# Minibinder design against a Lachnospiraceae tRNA (adenine22-N1)-methyltransferase

Target sequence, possibly one domain of the enzyme: MKLSLRMETVKNTVNPCNTACDVGCDHGFVSIALVQEGIAKHVIACDINKGPLQAAADNIAAAGLSEAIETRLSDGLHKVTPEDAPDTVIIAGMGGALTVKILSEATDVLKSVSQLVLQPQSELFLVRKWLRSNGYNILKECFLRDAGKYYFVMDVRPGKSPSHTEEEYAFYDEFSEFLLLSKDPLYREYLKKGIKNNETYLKGMPEEKRGELLHKTELLKKALLMTE

Starting binder sequence: GKLLVILDDDNDNDSVDYMDDTPEAKEVKRLAKKLLEKIKKGEKPTEKEVQELIDAIKKYYKKKGEKIEIFRAPNGALIVEVED

Structure prediction before any mutation:
């Protein structure tokens, strides 16, 4: 079974665990790989859509893993209970607002959870803000390029995040504190590309309309300096 | 003001991918994808093709009741500013 680099990175971020919940499991490939590689003993594979969930069930059965992986038709974590006692929750391939919504509606289930593995595809600042505001710490972020797109995979644990001023919180919500401080070379490349792109876009805008994009560009330059 | 960038082959995530599923949004996505594929192959969209996309963008936001301005960057990207 072949996983994309993105899905492989999500899988490899998961610590060995007893029960993982794969939210938005799609065709079930991450769930299957977690069990096959002995990372998770059991997986609850959730999807809100019957089609993808049936595809997951078929793939699980074909892999001979129906005893270890169960499927559930679930809007986020709503059909997962504290009795399921997941160690790990995986939410990948969703927008940041939806990621936050799923987590915020699952506080009882999350009490047993020692790791969140998150790969939000948009509005990452909402996810980072929610995590630091709700007793979670981003232990690390993995940054990758797959099929011409950039992705962030977050390894998240219960615990207090670093303390910052309000200005620093806003900055690190937007720009990964982990990737900046680790001076990740791919992240540096990404920041440079963002600056170059914004400078091109500014040339197409009248001066009186440039203020917001100029500010965003100055923040990118500040972030870039931190990686050097 | 929200800013969207469309038709930039050097952008890792296309802004149109996050638009809703209305018929107007689908037309914007279709036109933008078609032209972006041409740009990635090294072809330059015609002015008529770019105008068709601009018109589709205007139609989408007009239906939502939102005012926009569209600017063109030197690399051919469209910058769409949505007013508050």
């Amino acid at each position: 079974m072949k996983l994309s680099l993105r899905m492989e990175t999500v899988k490899n971020t998961v610590n060995p665990c007893n029960t993982a919940c794969d939210v938005g499991c799609d065709h079930g490939f991450v769930s299957i790989a977690l069990v096959q590689e002995g990372i998770a003993k059991h997986v609850i594979a959730c999807d809100i859509n019957k089609g993808p969930l049936q595809a997951a069930a078929d793939n699980i059965a074909a892999a001979g893993l129906s005893e270890a992986i169960e499927t559930r038709l679930s809007d986020g974590l709503h059909k997962v209970t504290p009795e399921d006692a997941p160690d790990t929750v995986i939410i990948a391939g969703m927008g940041g607002a939806l990621t936050v919504k799923i987590l915020s509606e699952a506080t009882d289930v999350l009490k047993s959870v020692s790791q969140l593995v998150l790969q939000p595809q948009s509005e990452l600042f909402l996810v980072r803000k929610w995590l630091r505001s709700n007793g979670y710490n981003i232990l690390k972020e993995c940054f990758l390029r797959d099929a011409g797109k950039y992705y962030f995979v977050m390894d998240v644990r219960p615990g207090k995040s670093p303390s910052h001023t309000e200005e620093e919180y806003a900055f690190y919500d937007e720009f990964s504190e982990f990737l900046l401080l680790s001076k990740d070379p791919l992240y540096r490349e990404y920041l440079k590309k963002g600056i170059k792109n914004n400078e091109t876009y500014l040339k197409g805008m009248p001066e009186e309309k440039r203020g917001e994009l100029l500010h965003k560009t100055e923040l990118l330059k500040k972030a870039l300096l931190m990686t050097e | 003001g929200k800013l969207l960038v469309i038709l930039d082959d050097d952008n890792d995530n296309d802004s149109v991918d996050y638009m809703d599923d209305t018929p107007e949004a689908k037309e914007v996505k279709r036109l933008a994808k078609k032209l972006l594929e041409k740009i990635k192959k090294g072809e330059k969209p015609t002015e008529k093709e770019v105008q068709e996309l601009i018109d589709a963008i205007k139609k989408y936001y007009k239906k939502k009741g939102e005012k926009i301005e569209i600017f063109r960057a030197p690399n051919g990207a469209l910058i769409v500013e949505v007013e508050d």

The binder had 84 residues, so any residue numbered above that belongs to the target. Its three strands faced a largely helical surface containing T200, Y201, K209 and L213, while the loop after its first strand reached toward K149, Y150 and K193.

All structures and binding outcomes here were computed from predicted interfaces, and none was measured. Each variant was built from and compared with the reference, the best design up to that point.

## The strands and the surface around Y201

The first variant was D10->W + E69->I + F71->G + A73->L. Binder D10 had touched K193, E69 had formed a salt bridge with K209, F71 had rested on M205, P206 and K209, and A73 had lain against T200 and Y201. Predicted affinity declined steeply, and the complex could not be modelled reliably. Losing a charge pair and an aromatic ring while adding bulk elsewhere offered several possible causes.

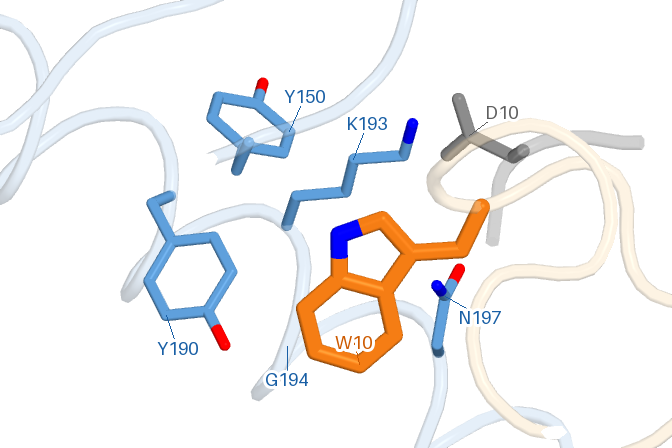
D10->W is shown near Y150, K193 and N197, with the old side chain gray, the new one orange and target residues blue. Throughout, dashed lines are the polar contacts of just the one model drawn; the text follows the consensus of the predictions, so the two can differ.

In L3->I + D8->S + F71->H + P74->G, the old L3 had touched L213, D8 had hydrogen-bonded to Y201, F71 had covered M205 and P206, and P74 had met T200 and K203. This variant was predicted to be a far weaker binder than the reference, with no dependable placement. A more polar ring and a floppier loop may both have contributed.

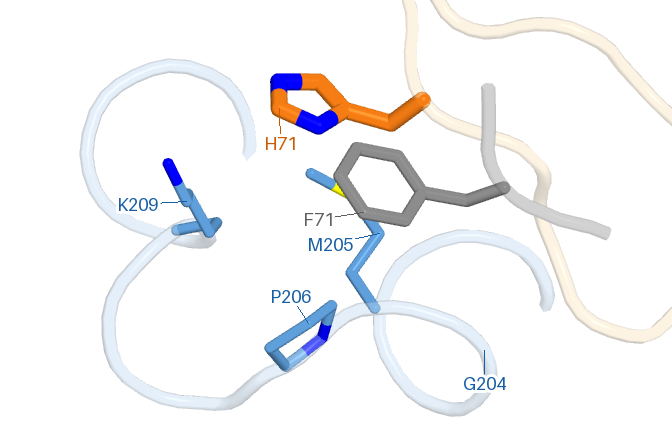
F71->H is shown with target G204, M205, P206 and K209.

N75->L changed a residue in the loop between the second and third strands that had touched T200. With it introduced, computed affinity fell sharply and the binding position became uncertain. Asparagine often stabilizes tight turns, so leucine may have disturbed the loop's shape.

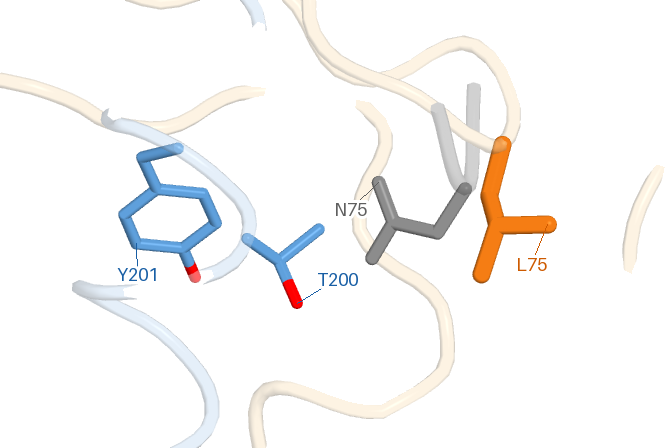
N75->L is shown with target T200 and Y201.

G1->L altered the binder's N-terminus, which had only grazed E212. With it in place, predicted binding stayed about level. Leucine made fuller contact with E212, but a hydrocarbon beside an acid presumably offered little, and it was not kept.

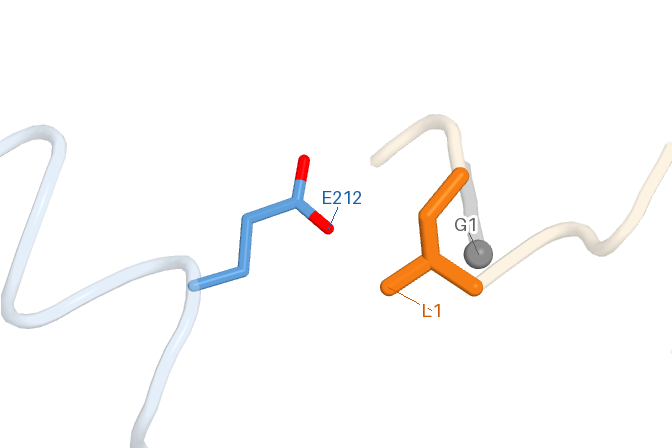
G1->L is shown beside target E212.

G1->D + D8->W + F71->N + E81->P changed that terminus, D8's hydrogen bond to Y201, F71's contact around M205 and E81's salt bridge with K209. The variant was expected to bind much less strongly, and no trustworthy complex emerged. Proline can disrupt a strand, though any of the other replacements could have shared the blame.

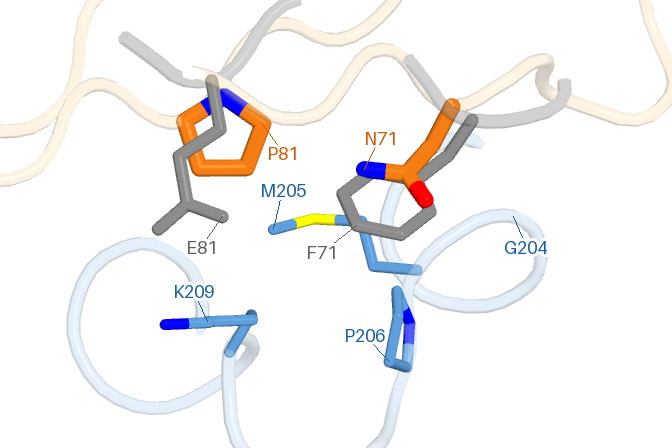
F71->N and E81->P are shown with target G204, M205, P206 and K209.

## The first loop and its neighboring strands

D12->I replaced an acid in the binder's first loop that had leaned against Y150. It produced tighter predicted binding and became the reference. In a shifted pose, I12 met Y190, G194 and L220, while D10's backbone hydrogen-bonded to N197 and N13 to N198. Isoleucine probably suited this nonpolar patch, where burying a charge would be costly.

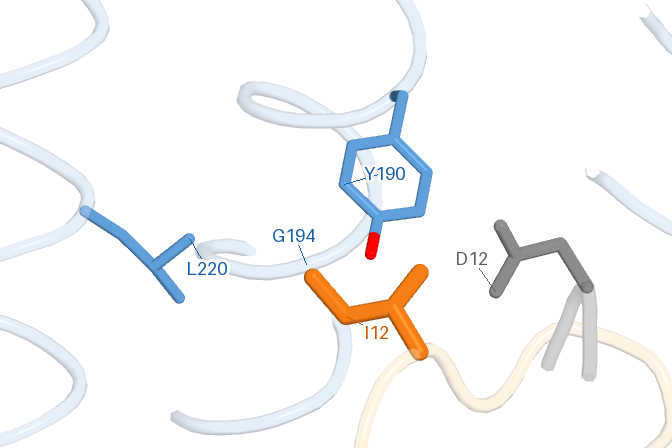
D12->I is shown with target Y190, G194 and L220, the old binder laid onto the new pose.

V5->I enlarged a first-strand residue that had rested against Y201. Computed affinity held roughly steady, and the reference was unchanged. Isoleucine touched the same tyrosine, suggesting that either branched side chain sufficed.

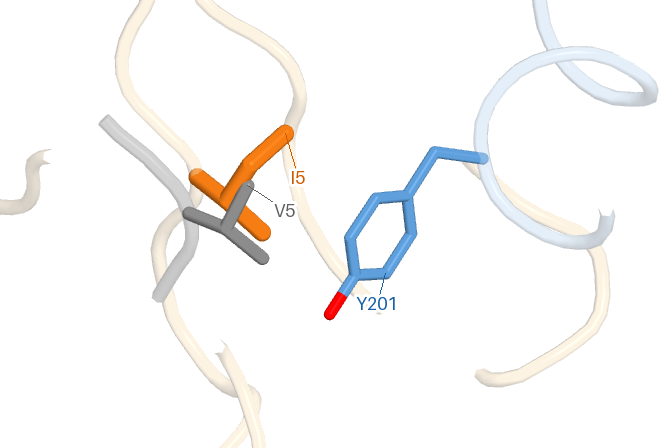
V5->I is shown beside target Y201.

D8->P + Y18->E + F71->Y + A73->G followed. Binder D8 and A73 had contacted Y201, Y18 had lain along Q121 and S122 with a hydrogen bond to Q121's backbone, and F71 had covered M205 and P206. This was a much weaker predicted binder than the reference, and its placement was unreliable. Proline and glycine may have upset the backbone near Y201, but neither was isolated.

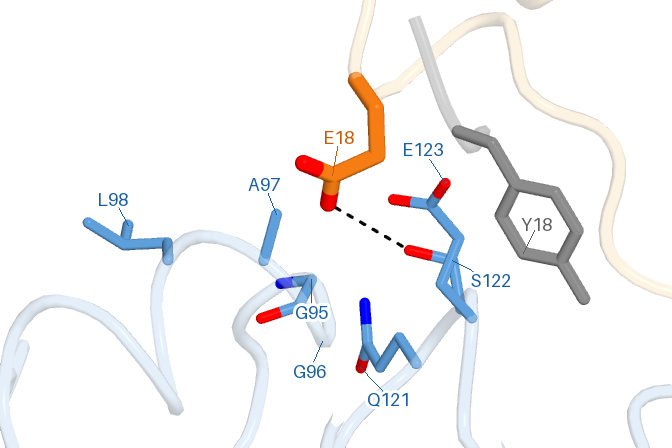
Y18->E is shown with target residues including Q121, S122 and E123.

I12->D + A77->V changed the isoleucine against Y190, G194 and L220, and a third-strand alanine against Y201. With both introduced, modelled affinity fell a long way. V77 still touched Y201, while D12 formed salt bridges with R145 and K193, and the loop's hydrogen bonds to N197 and N198 disappeared. Exposed charge pairs may have been a poor exchange for nonpolar contact, although V77 could also have mattered.

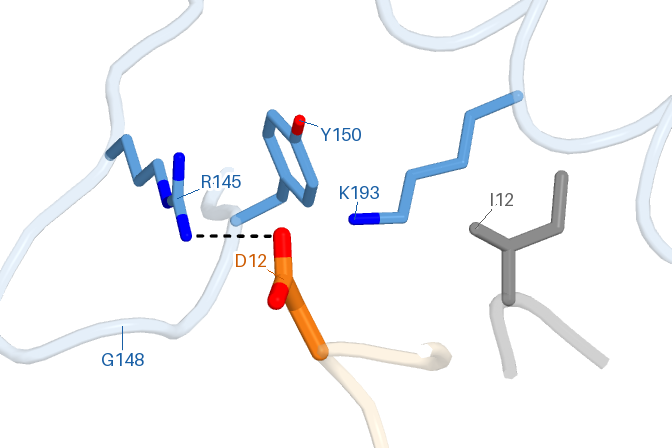
I12->D is shown with target R145, G148, Y150 and K193, the old binder laid onto the new pose.

In V5->I + D8->Q + Y18->T + T22->S, binder V5 and D8 had contacted Y201, Y18 had met Q121 and S122, and T22 had lacked a steady partner. Predicted binding rose, and all four were carried into the new reference. I5 still touched Y201, Q8 kept the hydrogen bond to it, T18 met E123, and S22 remained without a partner. Binder N11 gained contact with K149 and a hydrogen bond to Y150's backbone, while I12 left L220. The loop seemed to have settled more favorably. Since V5->I alone had been neutral, the gain probably involved the other replacements.

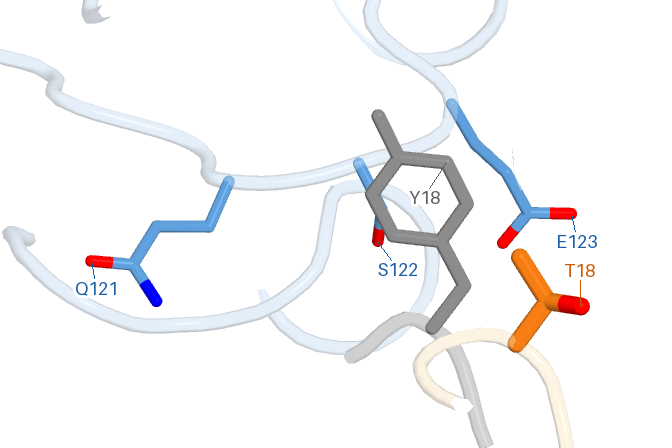
Y18->T is shown with target Q121, S122 and E123.

## The edge at K209 and L213

L3->I + E69->F changed the leucine against L213 and the glutamate paired with K209. The variant was predicted to bind less strongly. I3 touched E212 instead, F69 lay against K209 without a salt bridge, and D10 lost its hydrogen bond to N197. Each replacement gave up a chemically well-matched partner, so either could explain the decline.

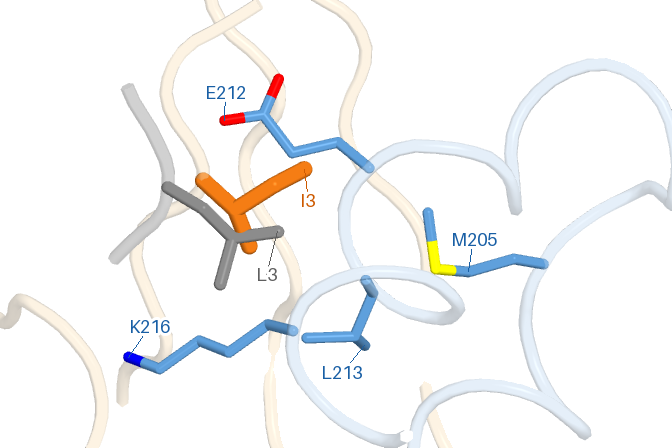
L3->I is shown with target M205, E212, L213 and K216.

## Between Y150 and the Y201 helix

N13->F replaced a binder loop residue that had hydrogen-bonded to N198. It produced much weaker computed binding. Phenylalanine still touched N198, and A73 gained contact with T200, but a bulky ring unable to hydrogen-bond probably suited this polar spot poorly.

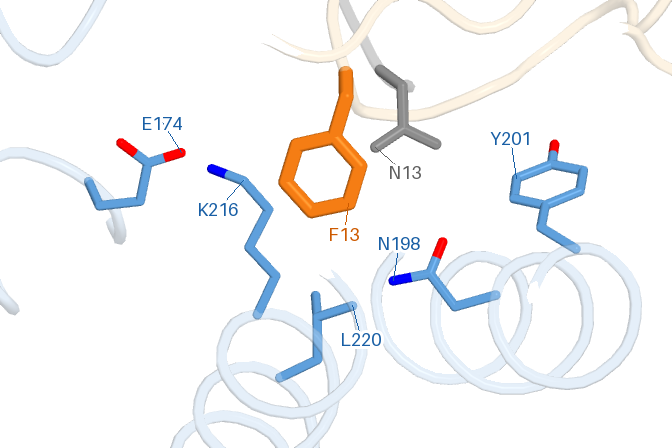
N13->F is shown with target residues including N198, Y201 and K216.

In N11->E + I12->R + F71->Y + I79->W, binder N11 had bonded to Y150's backbone, I12 had nestled among Y150, Y190, K193 and G194, F71 had covered M205 and P206, and I79 had touched Y201 and M205. Predicted affinity declined heavily, leaving no credible arrangement. Arginine near K193 and tryptophan crowding Y201 were both plausible causes.

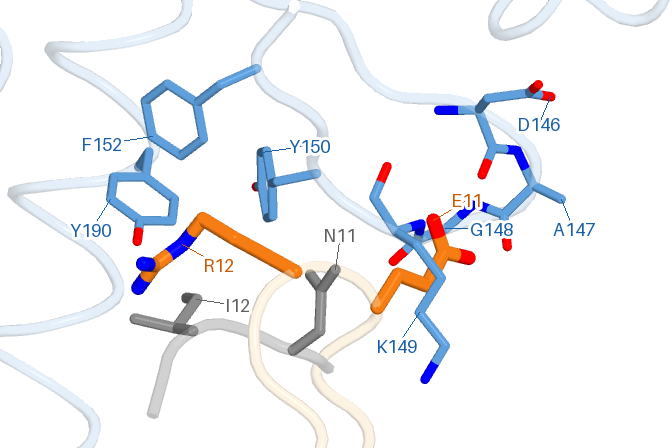
I12->R and N11->E are shown near target K149, Y150 and Y190, the variant laid onto the earlier design's pose.

I79->V shortened the third-strand side chain against Y201 and M205. This variant was a weaker predicted binder than the reference. Valine kept both partners, but D10 left N197 and took over Q8's hydrogen bond to Y201, while I12 lost Y150. Slightly poorer filling beside Y201 may have shifted the loop.

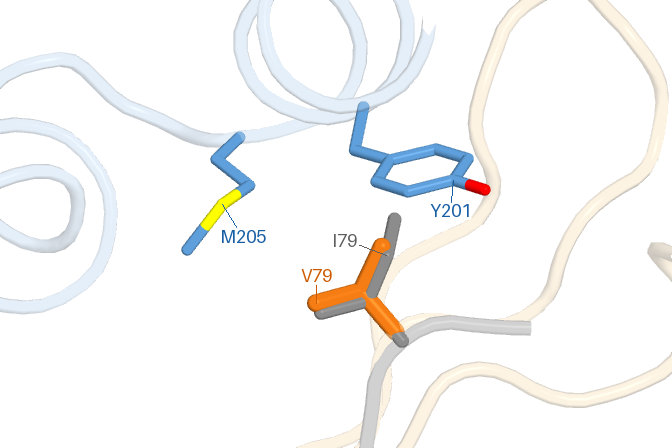
I79->V is shown with target Y201 and M205.

D10->N + I12->D + T18->E + D21->N changed D10's hydrogen bond to N197, I12's seat between Y150 and Y190, T18's contact with E123, and the unpartnered D21. Computed affinity fell markedly. N10 and D12 only brushed the target, E18 met S122, N21 found no steady partner, and N11 lost its bond to Y150. The loop appeared to loosen, consistent with the earlier return to D12, though that replacement was again not isolated.

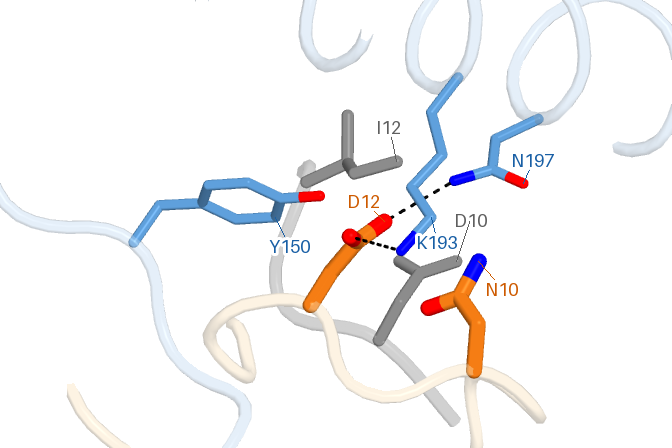
I12->D and D10->N are shown with target Y150, K193 and N197, the old binder laid onto the new pose.

I5->K + Q8->N + I12->W + A77->L altered three binder residues that had contacted Y201, plus the isoleucine beside Y190. With these in place, predicted binding dropped severely and the binder could not be placed with confidence. Charge and added bulk around Y201, or an oversized ring at position 12, could have been responsible.

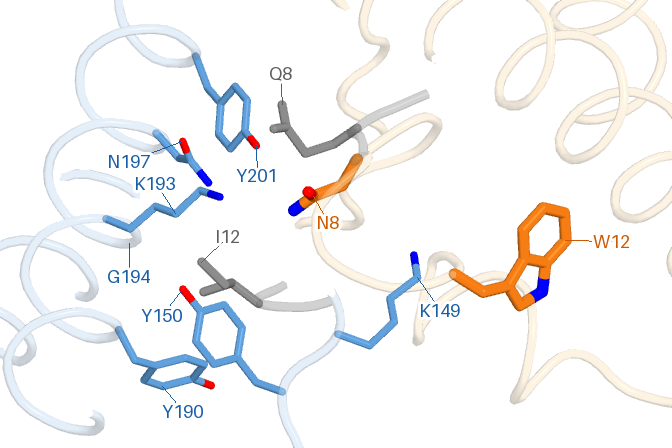
I12->W and Q8->N are shown near target Y150, Y190 and Y201, the variant laid onto the earlier design's pose.

## The contacts at Y201, K209 and Y190

I5->V + E69->D shortened the binder residues touching Y201 and paired with K209. The variant was expected to bind more strongly and became the reference. V5 and D69 kept those partners, D14 gained E123, A73 gained T200, and I79 lost M205. The earlier indifference at position 5 pointed tentatively to D69, whose shorter chain may have held the salt bridge with less flexibility, but it was never tried alone.

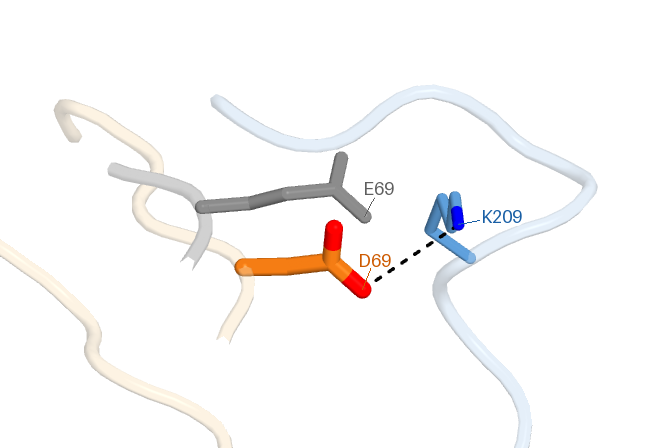
E69->D is shown beside target K209.

I12->L exchanged isomers at a binder position that had touched Y150, Y190 and K193, with a backbone hydrogen bond to Y190. It produced far weaker predicted binding. Leucine reached Y190 and L220 but left Y150 and K193. The K2 salt bridge to E123 vanished, as did the hydrogen bonds from Q8 to Y201 and D10 to N197, despite new ones from D10 to Y201 and N13 to N198. Isoleucine's branching near the backbone probably mattered as well as its hydrophobicity.

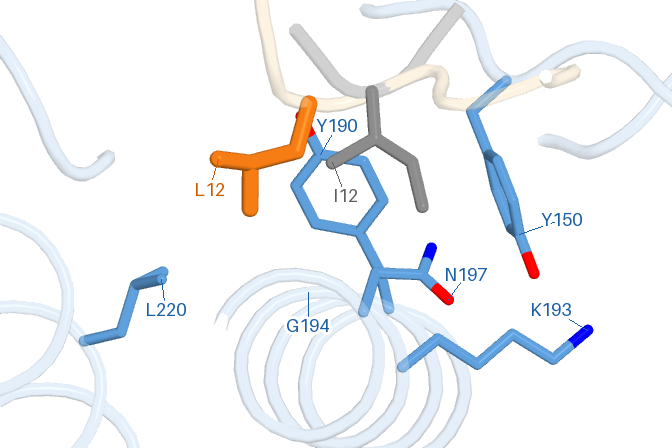
I12->L is shown with target residues including Y150, Y190, K193 and L220.

## The resulting interface

The best design carried D8->Q + D12->I + Y18->T + T22->S + E69->D. Its interface was modelled with confidence, and its predicted binding was far stronger than that of the starting design.

Final binder sequence: GKLLVILQDDNINDSVDTMDDSPEAKEVKRLAKKLLEKIKKGEKPTEKEVQELIDAIKKYYKKKGEKIDIFRAPNGALIVEVED

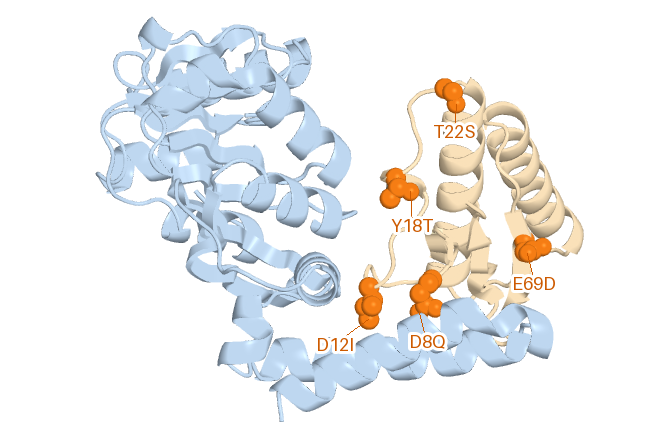
The whole final complex is shown with the target pale blue, the binder pale orange and side chains that differ from the start as orange spheres.

The predictions favored a compact nonpolar cluster around the target's Y201, made of binder V5, A73, A77 and I79, with Q8 supplying a hydrogen bond. Position 5 accepted valine or isoleucine, whereas 79 preferred isoleucine to valine. Nearby, N75 beside T200 was better than leucine. F71 covered M205 and P206, and every variant replacing it fared badly, though always with other changes. At the edge, the favored designs kept L3 against L213 and an acid at 69 facing K209.

In the first loop, the clearest predicted preference was isoleucine at 12, between Y150 and Y190, where neither aspartate nor leucine matched it. Polar neighbors completed the fit, with D10 bonding to N197, N11 to Y150's backbone, and D14, D17 and T18 meeting S122 or E123. The predictions argued against simply adding hydrophobic bulk, particularly at 13 and 75, and against assuming that a conservative replacement would leave this loop in place.